# Changing a minibinder against 5-formyltetrahydrofolate cyclo-ligase

The target was 5-formyltetrahydrofolate cyclo-ligase from Synechococcales, an enzyme of folate metabolism.

Target sequence: MSAAAAARKAEQRRHWRRQRKQAMTQVAADLTAAVHAGLRQLQRPGRLGLFWPLGAEARLLDPAPSWPGGLALPRTEASGLVYLSWQPGAALTGDHCGIPAPGGMALAPEQLGLLLVPALACSSDGMRLGSGGGWYDRLRAQPAWRAVPALMVLPQCCSKVRLAVDPWDVPFSGWITEQGMELLEPLEC

The site combined the target's N-terminal helix, which presents small alanines followed by several arginines, with a neighbouring patch formed by Leu54, residues 95–99 and residues 131–135. The binder was a helical protein of 67 residues.

Starting binder: LTIGLKEDINELARAHKNEGKSAEQIIAEFLSIFGEDINPAEQAKAAEMVRTYFEYGEEAFYKRFFN

A model of the two together, with the target as the first chain:
């Protein structure tokens, strides 16, 4: 990424971080409920990848969604993101970025049925504005991880907005807001 | 500083270093974007983070400022 492009993304992150924080003061509970409702419509083999919420991100770990294949959380490592099995109540320790993460063996991408990913904003064609660091973008640059469907979770007012994005960014499968789930393509079971 | 702002520092520092820019150019760019959102102590911490990235690299940056 060029320095000019990085600066444009940082300015967008400042704006949308503020917008998401403000929106979440009003919609956090409705967003959590909408995620649970959307997940009941998506029955896929494999584990559901969640995330540890940072700041104004959606709260999805207590209570955790019901998902037959079980749950997973990411762990940030120096080499990139991995996903590990998790169940509510299991011990978590700080990862490379100081984010609580489970221990254990890294999961293969084929063991994941769906990823839920936080976002500051998204475009109507499925491009994500993340918090920086590019962890999900680097994960999804790998073809096997790109094959795992991924949905962004964010407030409606932050969705379907104009974004300056990198040309190499891989679009997401859709998003969930407090107004519901939007899929850009059908998710096959 | 929040994890998100630390990641912004990392991304800006990496991109500017790849273009041969100085640590001071990166500090100026970060403060032009975020300076009004953070207090002077946080601004000084951000400058320290950029200089650490430049002097010791990304691995040292994460080890020192994220844990």
């Amino acid at each position: 990424m060029s320095a000019a492009a990085a600066a444009r993304k940082a300015e967008q992150r400042r704006h949308w971080r503020r917008q998401r924080k403000q929106a979440m003061t009003q919609v956090a509970a409705d967003l959590t409920a909408a995620v649970h409702a959307g997940l009941r419509q998506l029955q896929r083999p494999g584990r559901l990848g969640l995330f540890w919420p940072l700041g104004a991100e959606a709260r999805l770990l207590d209570p955790a969604p019901s998902w037959p294949g079980g749950l997973a959380l990411p762990r940030t490592e120096a080499s990139g993101l991995v996903y590990l099995s998790w169940q509510p109540g299991a011990a978590l320790t700080g990862d490379h970025c100081g984010i609580p993460a489970p221990g254990g063996m890294a999961l293969a991408p084929e063991q994941l049925g769906l990823l839920l990913v936080p976002a500051l904003a998204c475009s109507s064609d499925g491009m994500r504005l993340g918090s920086g660091g590019g962890w999900y973008d680097r994960l999804r640059a790998q073809p096997a991880w790109r094959a795992v469907p991924a949905l962004m979770v964010l407030p409606q007012c932050c969705s379907k907005v104009r974004l300056a994005v990198d040309p190499w960014d891989v679009p997401f499968s859709g998003w969930i807001t407090e107004q519901g789930m939007e899929l850009l393509e059908p998710l096959e079971c | 500083l929040t994890i998100g702002l630390k990641e912004d520092i990392n991304e800006l520092a990496r991109a500017h270093k790849n273009e041969g820019k100085s640590a001071e150019q990166i500090i100026a760019e970060f403060l032009s974007i975020f300076g009004e959102d953070i207090n002077p102590a946080e601004q000084a911490k951000a400058a320290e983070m950029v200089r650490t990235y430049f002097e010791y690299g990304e691995e040292a940056f994460y080890k020192r400022f994220f844990n």

All structures and all effects of sequence changes described here came from computational prediction, not from measurement. Each mutant was compared with the parent sequence, meaning the best design up to that point.

1. Phe66Asn changed a loop residue near the binder's C-terminus, which had rested against target Cys97 and formed a backbone-to-backbone hydrogen bond with target Gly98. The modelled interface deteriorated sharply, and the mutant could not be placed reliably on the target. Asparagine offers the same backbone groups, so the missing hydrophobic ring was the likelier cause.

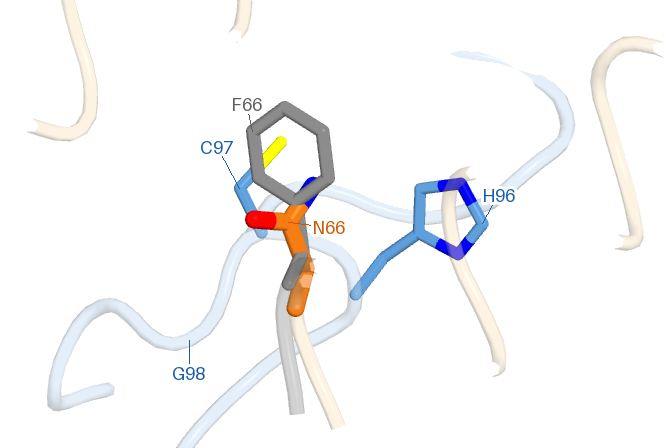
Phe66Asn near target His96, Cys97 and Gly98, with the old side chain in gray, the new one in orange and target residues in blue. Each close-up shows one of several predicted models, with close polar atoms joined by dashes; only those that persist from model to model count as bonds in the text.

2. His16Phe replaced a residue in the binder's first helix that lay against target Ala3. The modelled interface improved greatly, and this mutant became the parent sequence. Phenylalanine kept the contact, and binder Lys21 now reached Ala3 as well. A nonpolar ring probably suited the alanine's methyl group better than a polar imidazole did.

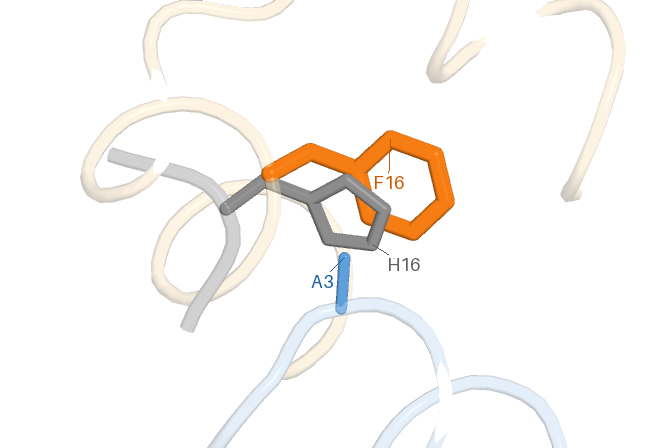
His16Phe beside target Ala3.

3. Tyr62Glu altered the binder's fourth helix, where tyrosine met target His96, Cys97 and Trp135. A large deterioration of the modelled interface followed. Glutamate made no lasting contact with the target, presumably because a flexible, charged side chain could not replace a broad ring on this largely aromatic surface.

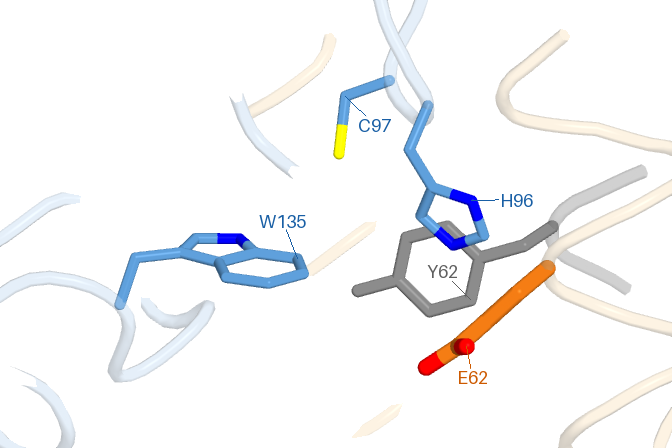
Tyr62Glu with target His96, Cys97 and Trp135.

4. Glu19Asp/Glu29Thr changed two acidic binder residues. Glu19 had touched target Ser2 and Ala3 and hydrogen-bonded to the Ala3 backbone, while Glu29, in the second helix, had lain against target Ala7, close to the negative charge of target Glu11. The modelled interface improved, and both changes were carried forward. Asp19 preserved its predecessor's contacts, whereas Thr29 only grazed Ala7. Relief of charge repulsion may have helped, as may a shorter, less mobile acid at the start of the target helix, but neither change was tested alone.

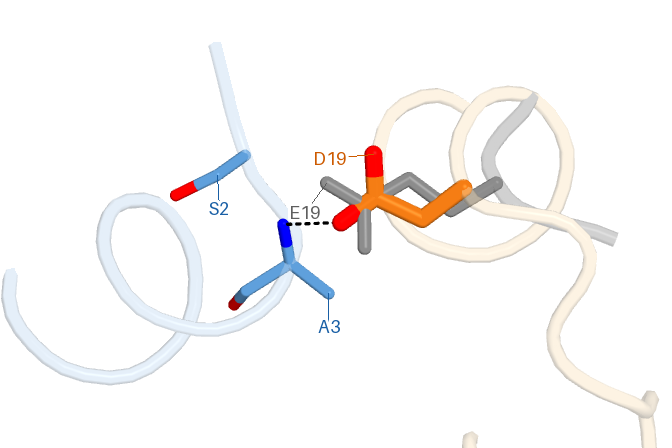
Glu19Asp beside target Ser2 and Ala3.

5. Leu12Phe/Ala15Leu enlarged two side chains in the binder's first helix. Leu12 had nestled against target Ala6, Ala7 and Ala10, and Ala15 had brushed target Met1, Ser2, Ala3 and Ala6. The modelled interface deteriorated severely, and no dependable binding arrangement emerged. Added bulk may have held the closely spaced helices apart, though this mutant could not show which change was responsible.

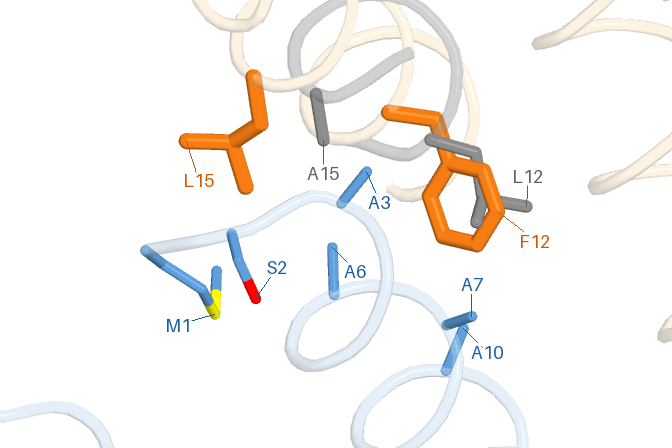
Leu12Phe/Ala15Leu facing target Met1, Ser2, Ala3, Ala6, Ala7 and Ala10.

6. Asp8Arg reversed the charge of a binder residue that formed salt bridges with target Arg13 and Arg17. The modelled interface deteriorated greatly, leaving the binder's position uncertain. The likely explanation was electrostatic: the change removed the partner of both arginines and put another positive charge beside them.

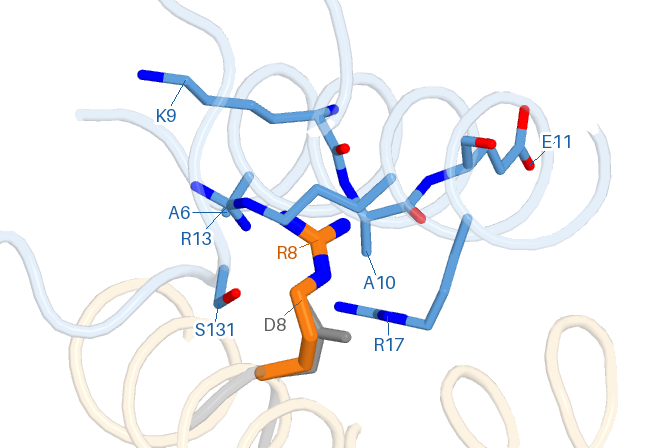
Asp8Arg laid onto the earlier design's pose, near target residues including Arg13 and Arg17.

7. Phe16Asn/Asp19Asn changed the binder ring that covered target Ala3, together with the acid that touched target Ser2 and Ala3 and bonded to the Ala3 backbone. The result was a steep deterioration of the modelled interface. The binder docked differently, with Asn16 touching target Gly98 and hydrogen-bonding to its backbone, and Asn19 touching target Thr93 and bonding to the Gly94 backbone. Losing the ring, the charge or both may have released the target's N-terminus, and the new hydrogen bonds evidently did not compensate.

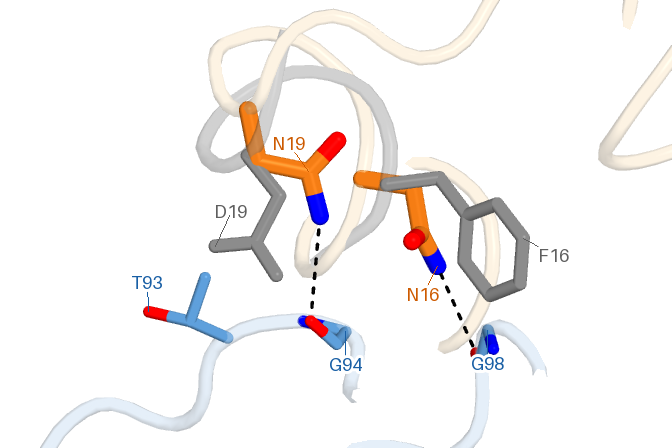
Phe16Asn/Asp19Asn with target Thr93, Gly94 and Gly98, the old binder laid onto the new pose.

8. Glu7Asp shortened a side chain in the binder's first helix that lay over target Gly132 and Gly133 and hydrogen-bonded to target Trp135. The modelled interface deteriorated. Aspartate still met both glycines but lost the hydrogen bond. Since the charge was unchanged, reach seemed to be what mattered.

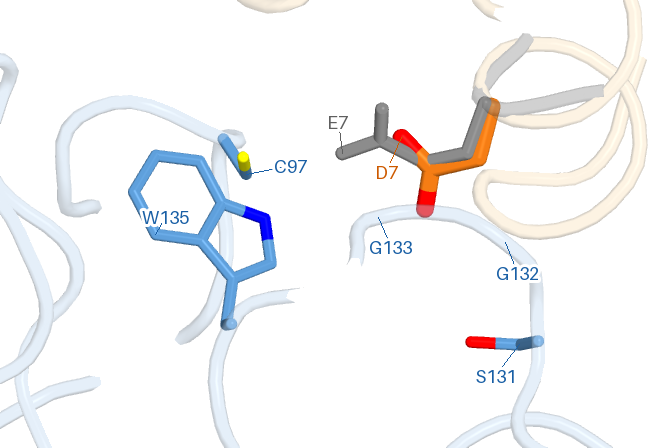
Glu7Asp near target Cys97, Ser131, Gly132, Gly133 and Trp135.

9. Glu36Lys reversed a charge in the binder's second helix, at a residue in only glancing contact with target Arg14. The modelled interface was essentially unchanged, and the parent sequence was retained. Lysine sat near the like charge of Arg14, but at this peripheral position both flexible side chains probably had room to avoid each other.

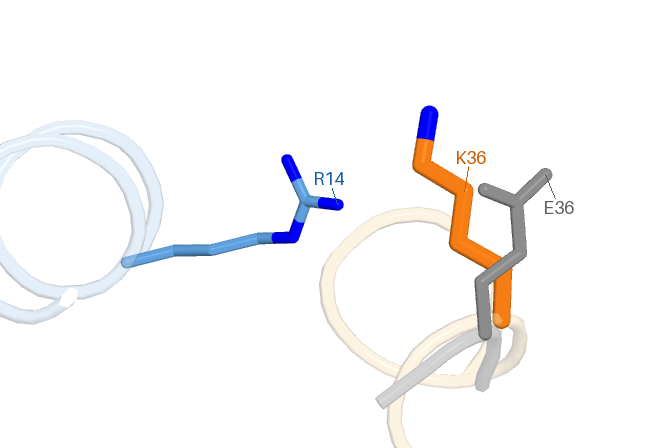
Glu36Lys beside target Arg14.

10. Gly4Glu/Ile33Gln introduced two polar side chains into the binder. Gly4 had only skimmed target Arg17 and Ser131, while Ile33 had pressed against target Ala10, Glu11 and Arg14, its backbone hydrogen-bonded to Arg14. The modelled interface deteriorated substantially. Glu4 formed salt bridges with target Arg17 and Arg20 and a hydrogen bond with Ser131, but also approached the negative charge of target Glu57. Gln33 kept the Glu11 contact and the backbone bond and added a bond to the target Ala7 backbone, but no longer packed against Ala10 or Arg14. Binder Ile3 also lost touch with target Ile99. Lost hydrophobic packing or the new repulsion may have outweighed the added polar bonds, although the two changes could not be separated.

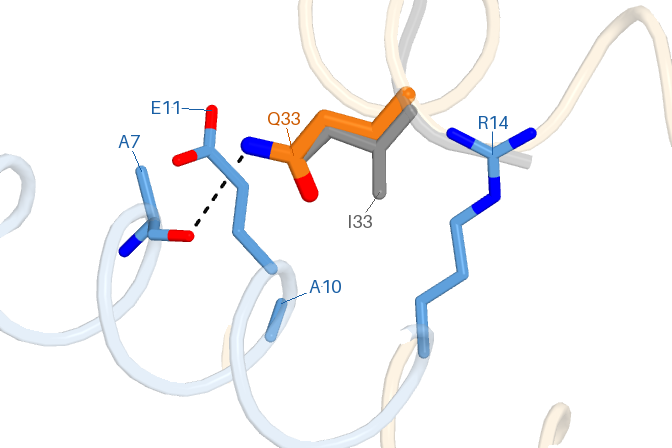
Ile33Gln with target Ala7, Ala10, Glu11 and Arg14.

11. Phe16Ile exchanged the binder ring resting on target Ala3 for a branched aliphatic side chain. Here the modelled interface deteriorated drastically, with no convincing placement of the binder. Hydrophobicity alone therefore seemed insufficient. Taken with the histidine and asparagine versions, this suggested that the position needed a side chain both flat and nonpolar.

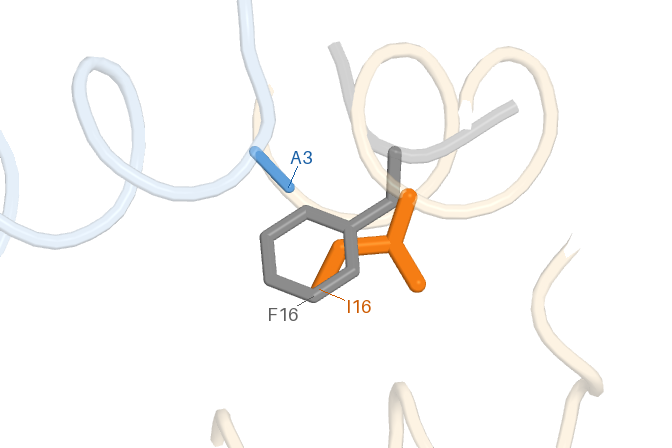
Phe16Ile beside target Ala3.

12. Glu7Trp put a large aromatic residue where the binder's glutamate had covered target Gly132 and Gly133 and bonded to Trp135. The modelled interface improved, making this the new parent sequence. Tryptophan gave up the hydrogen bond but contacted target Leu54, Cys97, Ile99, Ser131, Gly132, Gly133 and Trp135, while binder Lys21 lost its contact with target Ala3. The indole apparently filled a hollow that glutamate had only partly occupied, consistent with the poorer showing of the still shorter aspartate.

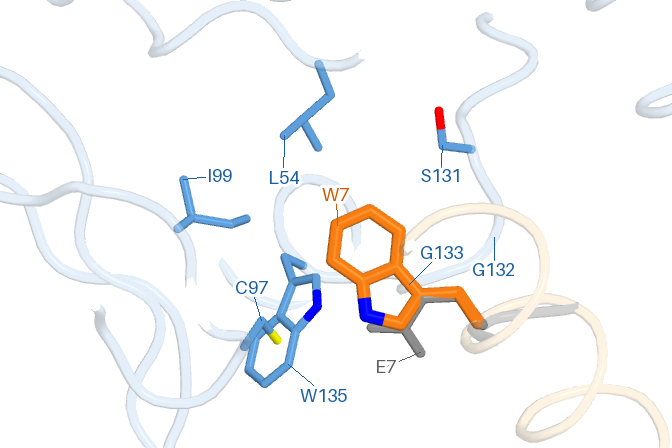
Glu7Trp among target Leu54, Cys97, Ile99, Ser131, Gly132, Gly133 and Trp135.

13. Tyr62His placed a smaller ring at the binder position that met target His96, Cys97 and Trp135. The modelled interface deteriorated. Histidine made only faint contact with His96, although binder Ile3 gained a contact with Cys97. Like glutamate, it probably lacked the broad surface needed to span this patch.

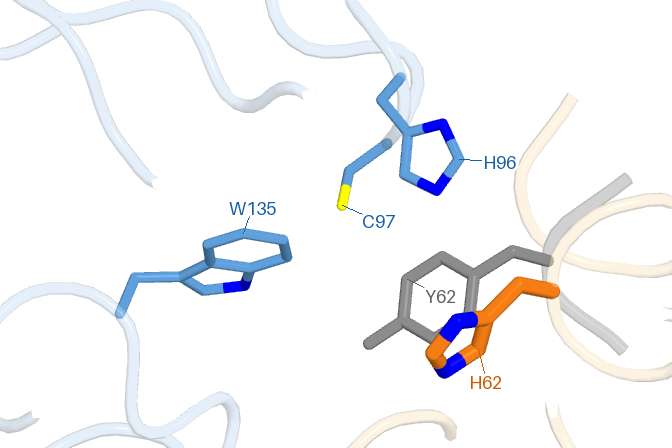
Tyr62His with target His96, Cys97 and Trp135.

14. Glu36Lys was tried again, now with Trp7 in the parent sequence, where binder Glu36 still only brushed target Arg14. The modelled interface stayed much the same, and the change was not kept. This time lysine had no persistent target contact, supporting the view that the position lay outside the working interface.

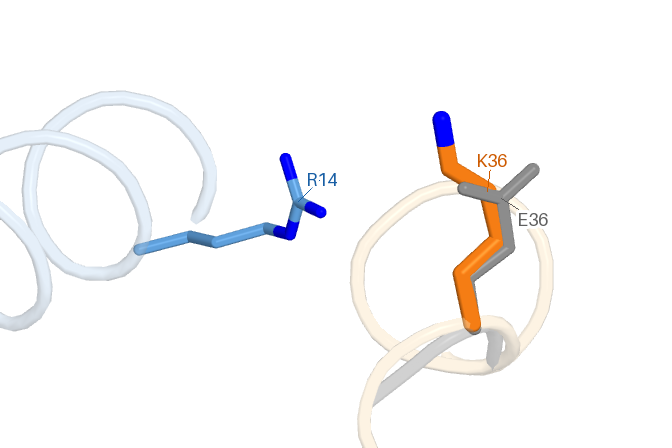
Glu36Lys near target Arg14.

15. Ile3Val trimmed one carbon from a binder residue that sat against target Leu54 and Ile99. No appreciable difference appeared in the modelled interface, so isoleucine stayed. Valine lightly touched target Leu54 and Cys97, and binder Ile33 lost contact with target Ala7. The lighter packing may have been tolerated because binder Trp7 also covered Leu54 and Ile99.

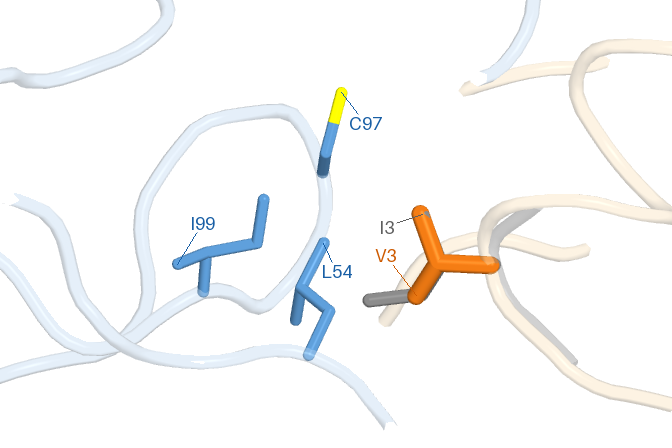
Ile3Val with target Leu54, Cys97 and Ile99.

16. Asp8Glu lengthened the binder acid paired with target Arg13 and Arg17. The modelled interface held steady, and the parent sequence remained in place. Glutamate kept both salt bridges and packed against target Ala10 and Arg13, while binder Glu11 lost contact with target Met1 and binder Leu12 with target Ala10. Set beside the arginine mutant, this suggested that negative charge mattered more than exact length.

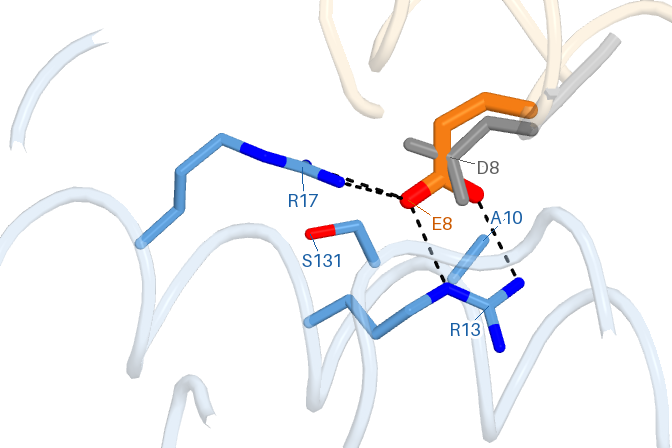
Asp8Glu with target Ala10, Arg13, Arg17 and Ser131.

17. Gly4Ser/Glu11Ala changed the binder glycine that skimmed target Arg17 and Ser131, and the binder glutamate that touched target Met1 and formed a salt bridge with Arg13. The modelled interface was about the same, and neither change was adopted. Ser4 kept the faint contacts of glycine, and Ala11 merely grazed target Ala6, Arg13 and Gly132. The salt bridge appeared dispensable, perhaps because binder Asp8 already paired with Arg13, although compensation by serine could not be excluded.

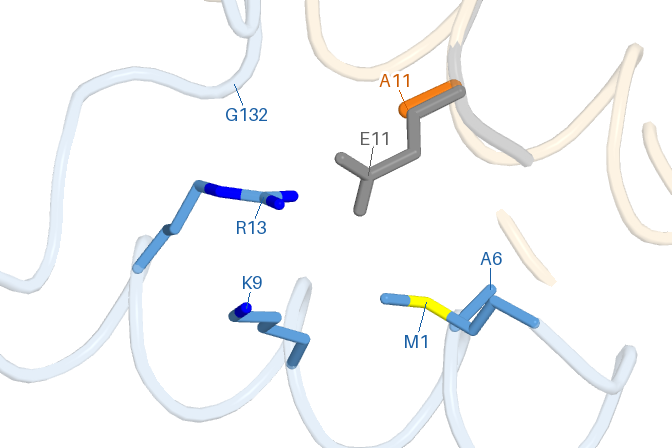
Glu11Ala near target Met1, Ala6, Lys9, Arg13 and Gly132.

18. Leu12Phe, this time alone, enlarged the binder residue seated on target Ala6, Ala7 and Ala10. The modelled interface deteriorated by a wide margin. Phenylalanine retained Ala7 and Ala10 but lost Ala6. Binder Asp19 lost its hydrogen bond to the target Ala3 backbone, and binder Ile33 stopped packing against target Arg14, although binder Asp37 began to do so. The ring probably disturbed the close fit between the helices, and it may have been enough to explain the fifth mutant as well.

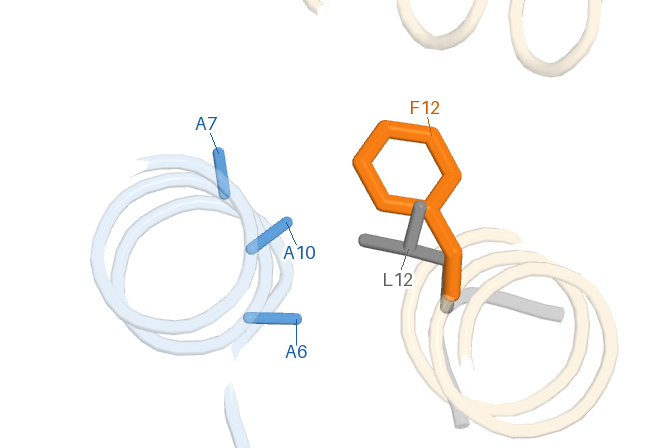
Leu12Phe against target Ala6, Ala7 and Ala10.

The best design was the twelfth mutant, carrying Glu7Trp/His16Phe/Glu19Asp/Glu29Thr. Its modelled interface was greatly improved over that of the starting binder and was predicted with confidence.

Final binder: LTIGLKWDINELARAFKNDGKSAEQIIATFLSIFGEDINPAEQAKAAEMVRTYFEYGEEAFYKRFFN

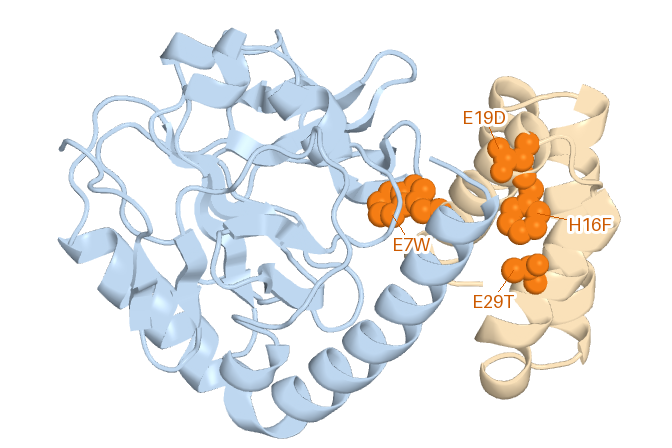
The final complex, with the target in pale blue, the binder in pale orange and the side chains that differ from the start as orange spheres.

Along the target's N-terminal helix, the predictions favored a close, mostly nonpolar fit: binder Phe16 over target Ala3, Leu12 on the alanines beyond it, and Ile33 and Phe34 around target Ala10 and Arg14. They also favored an acid of either length at binder position 8, facing target Arg13 and Arg17. Binder Asp19 bonded to the start of that helix and Asp37 paired with target Arg14, though neither was tested alone.

On the neighbouring patch, the predictions favored large aromatic side chains: binder Trp7 in the hollow between target Leu54, Ile99 and Trp135, Tyr62 across target His96, Cys97 and Trp135, and Phe66 against Cys97. Binder positions 3 and 36, and probably 11, were more forgiving. The changes to avoid were a positive charge at binder position 8, a bulky ring at 12, loss of the nonpolar ring at 16, a shorter side chain at 7, and smaller polar residues at 62 or 66.